# Fitting a nanobody to a DUF5071 protein

An acidic surface poses a chemical dilemma. Its carboxylates attract positive side chains, but pairing charges means stripping away water, and the nonpolar patches between them need partners too. Here a nanobody faces such a surface on a DUF5071 domain-containing protein from Bacillota.

Target sequence: MSEGAKLEDIYKLIKDLSWNNPEHVQRDAVKELSNLKDEDVILLAKQSNDLCSKPCWDNAAIVLKNIGYPANAMALPYLMEWFQDITWPGVRPIITTLKDIETKILIPHIKNASISAINENDDCWANGLVYLIKELNLDQADFNNDKLFWKLEKIADR

Starting nanobody: QVQLQQSGGGLVQAGGSLRLSCAASGRTFLIYAMGWFRQAPGKEREFVGGIRLSSGRTTYADSVRGRFTISRDDAKATVYLQMNSLKPEDTAVYYCATLFSPPGSTDPSSYDIWGQGTQVTVSS

Co-folded model of the target and the binder:
Amino acid sequence: MSEGAKLEDIYKLIKDLSWNNPEHVQRDAVKELSNLKDEDVILLAKQSNDLCSKPCWDNAAIVLKNIGYPANAMALPYLMEWFQDITWPGVRPIITTLKDIETKILIPHIKNASISAINENDDCWANGLVYLIKELNLDQADFNNDKLFWKLEKIADR
Amino acid sequence: QVQLQQSGGGLVQAGGSLRLSCAASGRTFLIYAMGWFRQAPGKEREFVGGIRLSSGRTTYADSVRGRFTISRDDAKATVYLQMNSLKPEDTAVYYCATLFSPPGSTDPSSYDIWGQGTQVTVSS
């Protein structure tokens, strides 16, 4: 069985997650995609205009929660990008998913995303990451009181 | 698995322009960011510029800022390097490379997969 044919089936299911589809289509896609593992979970977290687009993100967050950690681990770096705008769909449910994961696992991903937000001077993303940090009940001590956390907060306040 | 195929390059006079392409194939959804690097004879590989594929945000080395532009065609999984106002010191082998995870980096050792390289020669 070719890998291309398998990916094509996954792509269709991801598009079925869209709130523009009938409810039963969405439910069936959530059920089927909850069996994804390994590298394929990235497809649920990597934001896109033509595959896993905004109308899909609330359901994609549910799928990622159903998969659970550690099976969803490869998605974690991409989930940090969901906080580029805290008003986006999926932000509230993905916080619930992240709360199931040990903070020692999350902190490196938050640090890496914070470095990117600072380097890009992205105020909205910095604000979203600060929001996530507070929602997870983390503070500057959890980041070893380093300059990264304070620099992130400075950019976020702009 | 991801494979990169480069194209473009060649000989051009100072002040001229060239456009390099880097086409990705395989499981291209794994790619977080793409970088362009160059290596002149006897020198170490240096960062030219990069693009984060989720946002389209680009970064450039100071030596090329304002002269080089990175763009992409998501449908073709291809990234381009448009090089304008070329100088003899831009002569090098140019490489594209992929990062599979954040953060973005200017360090070649951080990159996962490399294109085969293409020669750019700028004559005075």

All structures, and every gain or loss reported here, are computed rather than measured. Numbering runs sequentially along each chain, not by an antibody scheme. Swaps are always in the binder. Each candidate is compared with the reference, the best design so far, which is initially the starting nanobody.

## The acidic patch and its neighbours

Problem: If R52Y+S55A were the only difference from the reference, would binding remain the same?

Solution: No, it is predicted to decrease. In CDR2, R52 forms salt bridges with target E81 and E120 and rests against target W125, while S55 grazes target Q84. Tyrosine cannot replace the charge, a plausible cost, though the candidate has no reliable pose to confirm this.

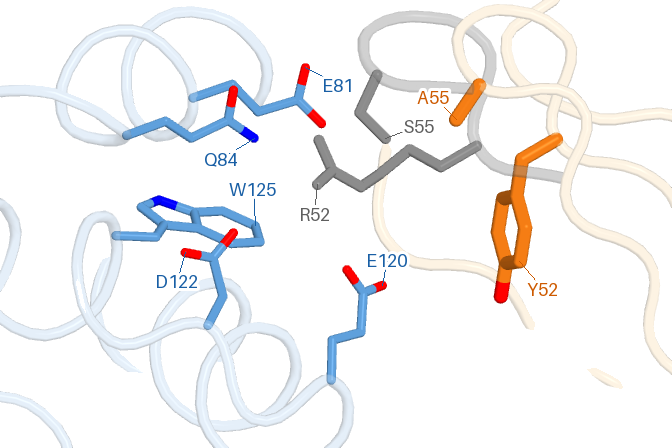
R52Y+S55A near target E81, Q84, E120 and W125, with old side chains gray, new ones orange and target residues blue. In every panel, a dashed line is a polar contact in that particular model; the text follows the consensus of the predictions, so the two can differ.

Problem: Does I31V+Y32H make the binder stickier?

Solution: No, it is predicted to be less sticky, and its placement is uncertain. In CDR1, I31 hydrogen-bonds to target K46 through its backbone, which valine retains. Y32 hydrogen-bonds to target E81, and the shorter histidine may fit there less well.

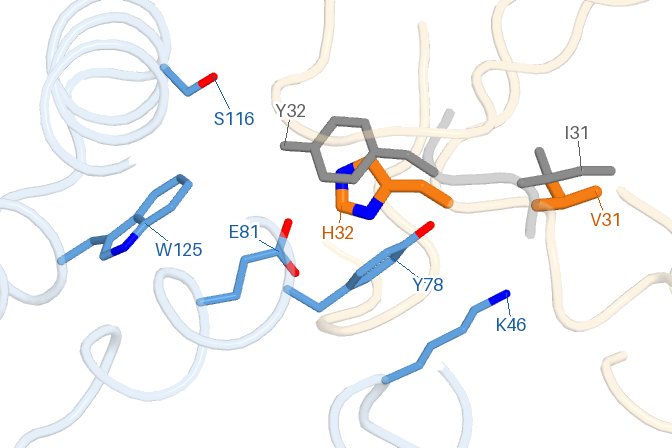
I31V+Y32H beside target K46, Y78 and E81.

Problem: What happens to affinity when Y32R+R57W is introduced?

Solution: Predicted affinity falls. CDR2's R57 pairs with target E120 and D122, which tryptophan cannot do, and Y32 gives up its ring beside target E81. No trustworthy pose emerges, but moving a positive charge between these positions appears to be a poor trade.

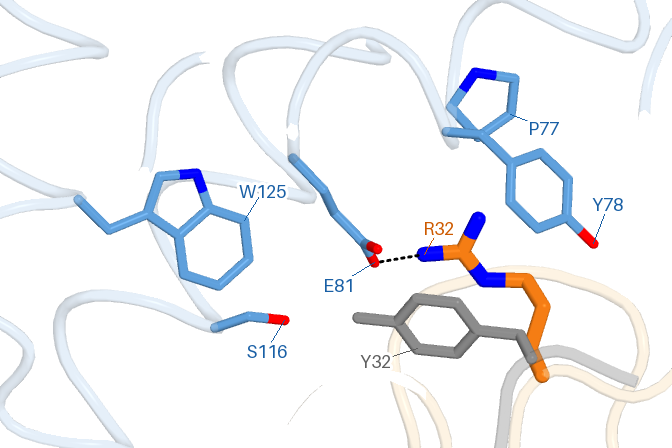
Y32R near target P77, Y78 and E81.

Problem: If I31E+R52H+P102Q were the only difference, would binding remain the same?

Solution: No, modelled binding decreases sharply, with no dependable pose. Histidine lacks R52's reach and steady charge, I31E brings an acid toward an acidic target, and CDR3's P102 no longer offers its ring to target P77. Any of these could contribute.

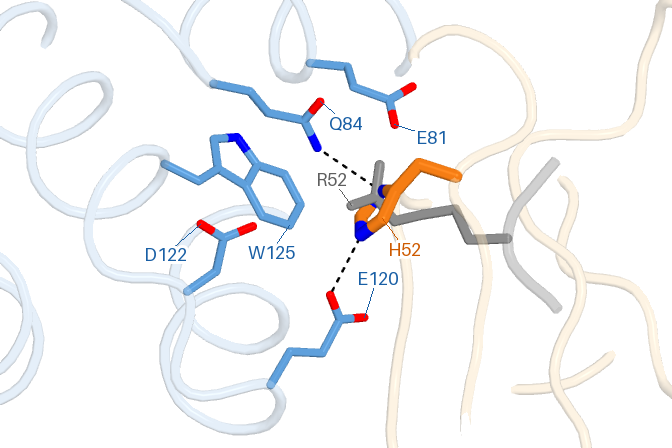
R52H among target E81, E120, D122 and W125.

## The nonpolar patch and the CDR3 edge

Problem: Does F29W+R52Y+F100L make the binder stickier?

Solution: No, it is predicted to be far less sticky. CDR1's F29 nestles against target L7, E39, I42 and L43, where tryptophan may be too bulky, and R52 again loses its charge. CDR3's F100 bonds to target Y78 through its backbone, which leucine could still do. The model cannot place this candidate reliably.

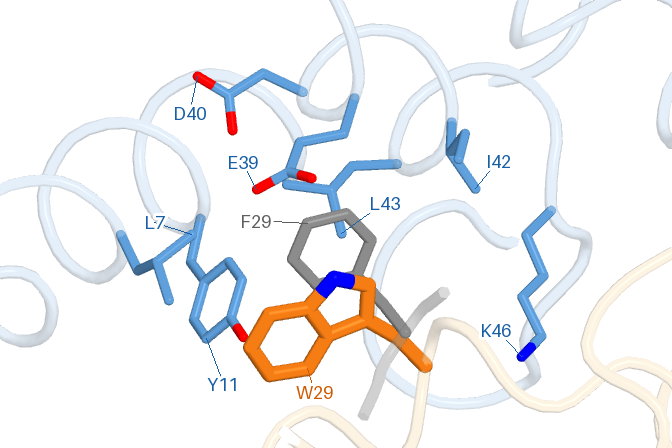
F29W near target L7, E39, I42 and L43.

Problem: What happens to affinity with S55G+P103G?

Solution: Computed affinity falls, and the pose is unresolved. S55 makes little contact, whereas CDR3's P103 lies against target N112 and I115. Glycine removes that packing surface and may loosen both loops.

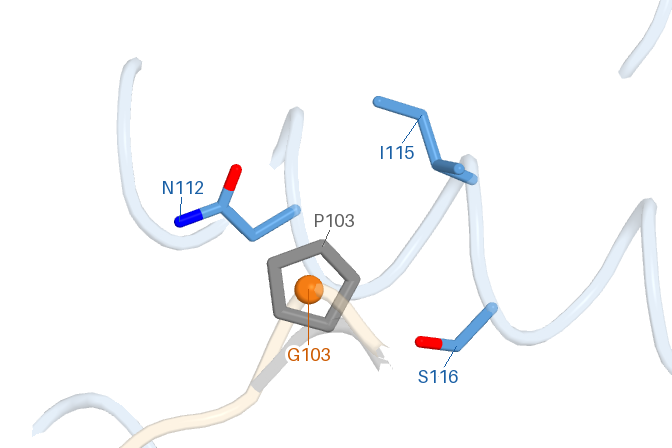
P103G beside target N112, I115 and S116.

Problem: Would binding remain the same with only F29Y+I31L+P102Y changed?

Solution: No, a large decrease is predicted, without a credible pose. F29Y adds a hydroxyl at a largely greasy patch, I31L alters branching near target K46, and P102Y puts a large ring where proline meets target P77. Crowding is possible but unconfirmed.

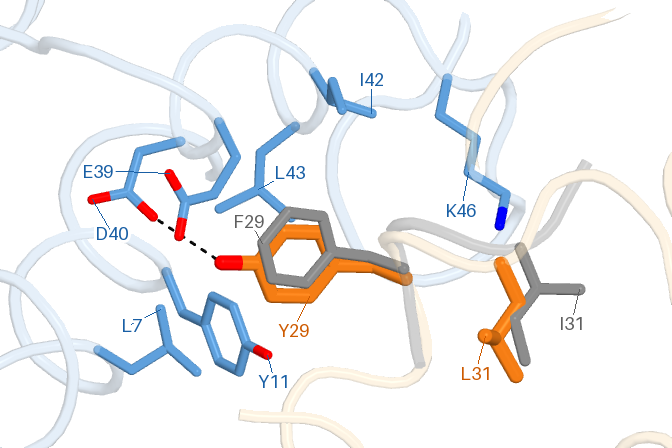
F29Y+I31L near target L7, I42, L43 and K46.

## Charged anchors and loop packing

Problem: Does R27K+P102L make the binder stickier?

Solution: No, the prediction is less sticky, with placement in doubt. CDR1's R27 forms salt bridges with target E3, E39 and D40. Lysine keeps the charge but lacks arginine's broad hydrogen-bonding head, so it may span those acids poorly. P102L also changes the packing at target P77.

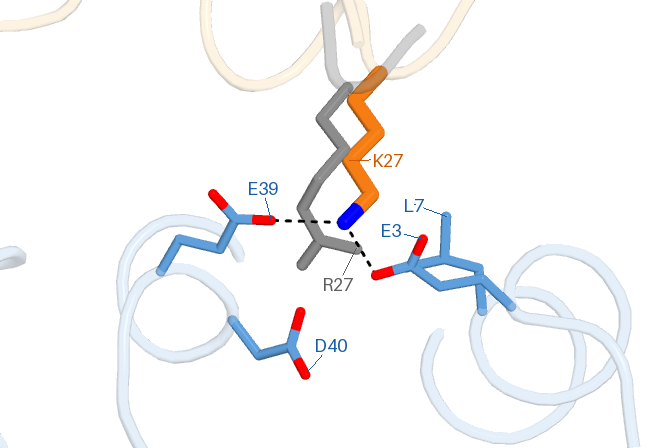
R27K facing target E3, E39 and D40.

Problem: What happens to affinity with R52F+P102T+G104H?

Solution: Predicted affinity falls steeply. Phenylalanine cannot make R52's salt bridges, threonine replaces the proline against target P77, and histidine adds bulk where CDR3's G104 skims target S116. With no reliable pose, their shares of the loss are unknown.

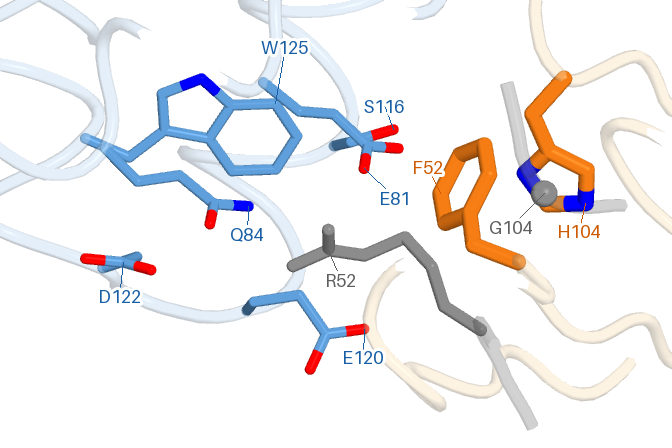
R52F+G104H near target E81, S116, E120 and W125.

Problem: If F29L+I31Y were the only difference, would binding remain the same?

Solution: No, it is expected to decrease, and the pose is uncertain. Leucine keeps position 29 nonpolar beside target L43, while tyrosine enlarges position 31 near target K46. Both reference residues bond to that lysine through their backbones, so these contacts offer no clear explanation.

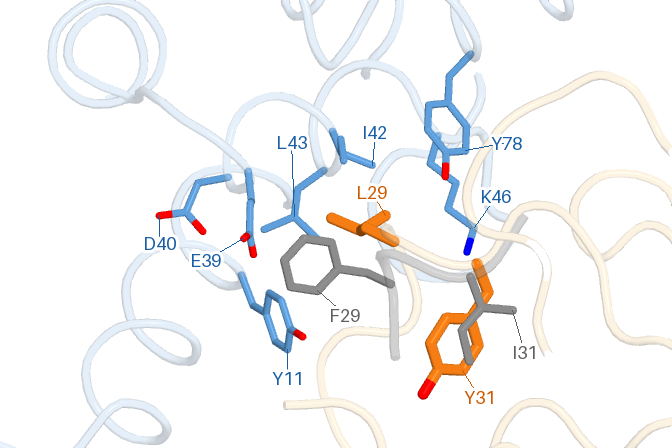
F29L+I31Y laid onto the reference pose, near target I42, L43, K46 and Y78.

## The rim around target E120

Problem: Does S54D+R57T+P102A make the binder stickier?

Solution: No, it is modelled as much less sticky, with no settled pose. CDR2's S54 hydrogen-bonds to target E81, which would probably repel aspartate. Threonine is much shorter than the arginine reaching target E120 and D122, and alanine trims the surface facing target P77.

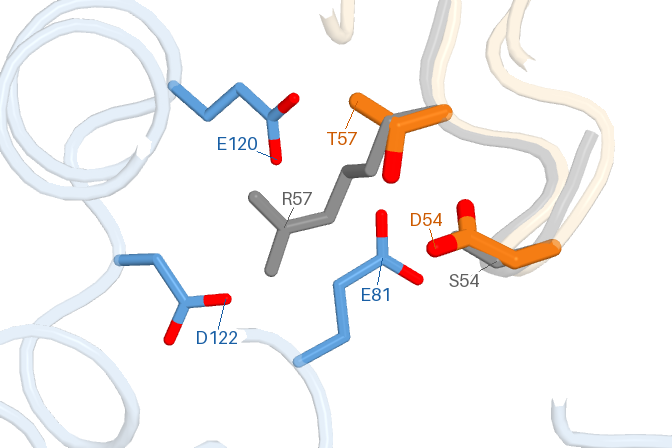
S54D+R57T laid onto the reference pose, near target E81, E120 and D122.

Problem: What happens to affinity with R57Y+F100L+P102M?

Solution: Predicted affinity rises greatly, and this candidate becomes the reference. Y57 packs against target E120, giving up arginine's salt bridges and its hydrogen bond to the target backbone. L100 loses the backbone bond to target Y78 and only brushes it. M102 meets target N112, whereas proline met target P77.

Elsewhere, binder Y32 gains packing on target P77 and Y78 and a hydrogen bond to the P77 backbone. Binder F29 loses contact with target I42, as does binder P103 with target I115. Better seating of Y32 may outweigh the losses, but no single swap can take the credit.

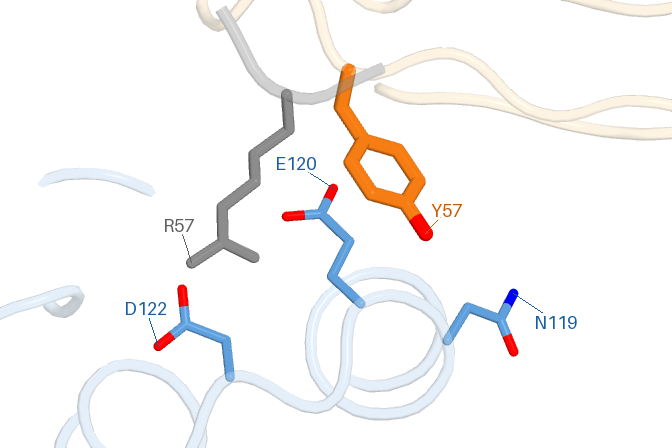
R57Y beside target N119, E120 and D122.

## The surface around target P77, Y78 and E81

Problem: If R27K+Y32K were the only difference from the new reference, would binding remain the same?

Solution: No, a large drop is predicted, with no dependable pose. R27 pairs with target E39 and D40, and Y32 now lies across target P77, Y78 and E81. Lysines offer charge but probably reproduce neither arginine's bonding geometry nor the ring's flat surface.

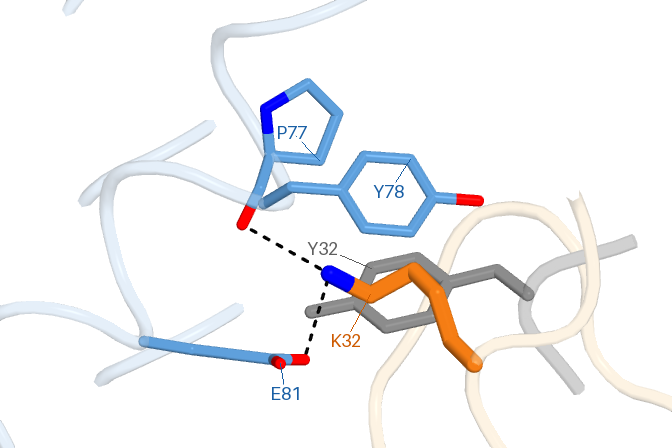
Y32K near target P77, Y78 and E81.

Problem: Does Y32R+R52G+M102L make the binder stickier?

Solution: No, it is predicted to be far less sticky and cannot be placed with confidence. The ring at 32 goes, glycine removes the side chain linking target E81, E120 and W125, and leucine shortens the one touching target N112. Disturbing both sides of target E81 is plausibly costly.

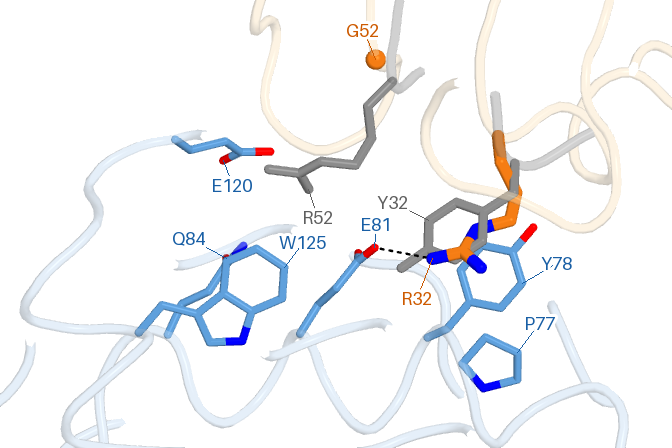
Y32R+R52G near target P77, Y78, E81, E120 and W125.

Problem: What happens to affinity with R52K+S54D?

Solution: Computed affinity falls sharply, and the pose is unreliable. Lysine preserves R52's charge but may bridge target E81 and E120 less well, while aspartate replaces S54's hydrogen-bond donor with a like charge beside target E81. The paired swaps leave lysine's own effect open.

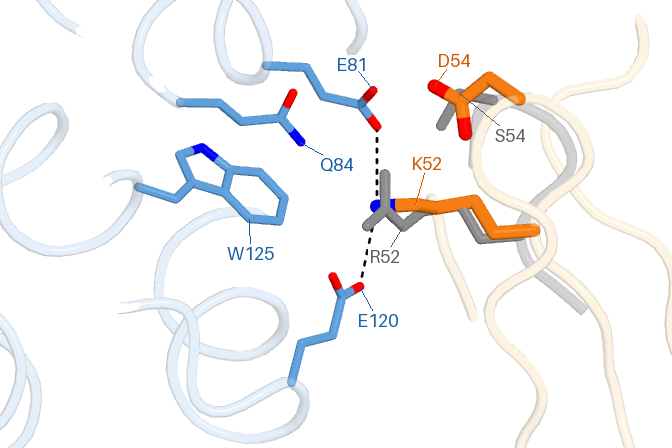
R52K+S54D near target E81, Q84, E120 and W125.

Problem: If F29V+Y32F were the only difference, would binding remain the same?

Solution: No, it is predicted to increase, and both swaps are kept. V29 still touches target L43 and packs against target K46 in place of the earlier backbone bond. F32 loses tyrosine's hydrogen bonds but still covers target P77, Y78 and E81, suggesting that the ring matters more than the hydroxyl.

Binder R52 trades its salt bridge with target E81 for one with D122, and gains hydrogen bonding and packing with target Q84. Binder R27 lets go of target D40, and binder L30 of target E39. The gain belongs to the pair of swaps together.

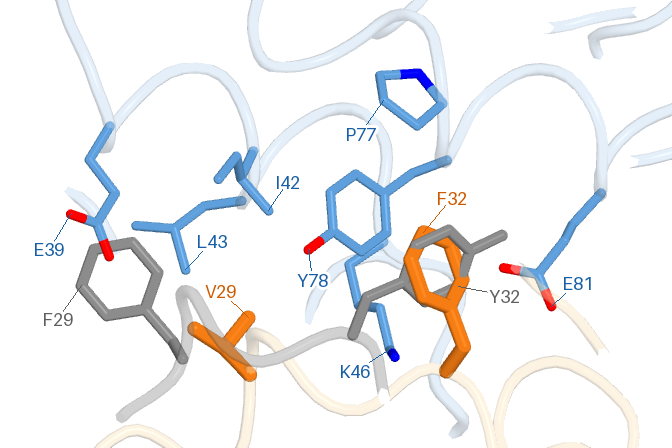
F29V+Y32F near target L43, K46, P77, Y78 and E81.

## The whole interface

The best design carries F29V+Y32F+R57Y+F100L+P102M. It has a confidently modelled interface and is predicted to bind far better than the start.

Final nanobody: QVQLQQSGGGLVQAGGSLRLSCAASGRTVLIFAMGWFRQAPGKEREFVGGIRLSSGYTTYADSVRGRFTISRDDAKATVYLQMNSLKPEDTAVYYCATLLSMPGSTDPSSYDIWGQGTQVTVSS

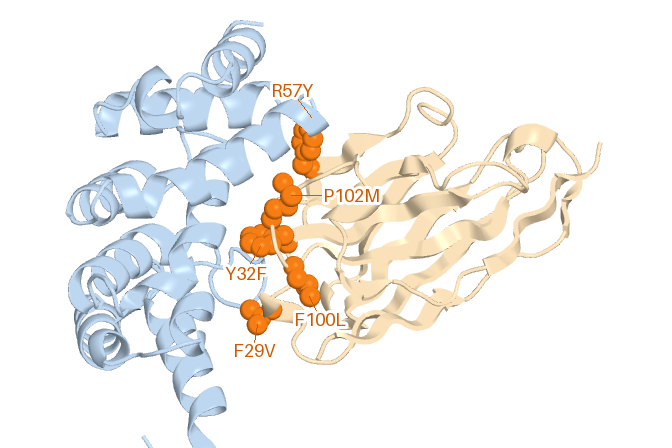
The final complex, with the target pale blue, the binder pale orange and side chains that differ from the start as orange spheres.

The predictions favor a mix of charge and packing, though every swap is tested in company. In CDR1, they favor arginine at 27 for target E39, a compact valine at 29 for target L43 and K46, and a six-membered aromatic ring at 32 over target P77, Y78 and E81. The backbones of binder L30 and I31 bond to target Y78 and K46, respectively.

In CDR2, they favor arginine at 52 for target Q84, E120, D122 and W125, with small hydroxyl side chains at 54 and 55 for target E81 and Q84. Position 57 can do without charge: tyrosine bonds to the target's E120 backbone and packs on its D122.

In CDR3, they favor proline at 103 against target E81, N112, A113 and W125, and glycine at 104, whose backbone bonds to target S116. Binder L100 and M102 are retained without notable final contacts, and framework D74 remains near the like charge of target D50.

The predictions discourage replacing R52, I31 or P103, and placing lysine at 27, larger rings at 29, basic residues at 32 or an acid at 54. On this acidic target, the shape and position of a side chain appear to matter as much as its charge.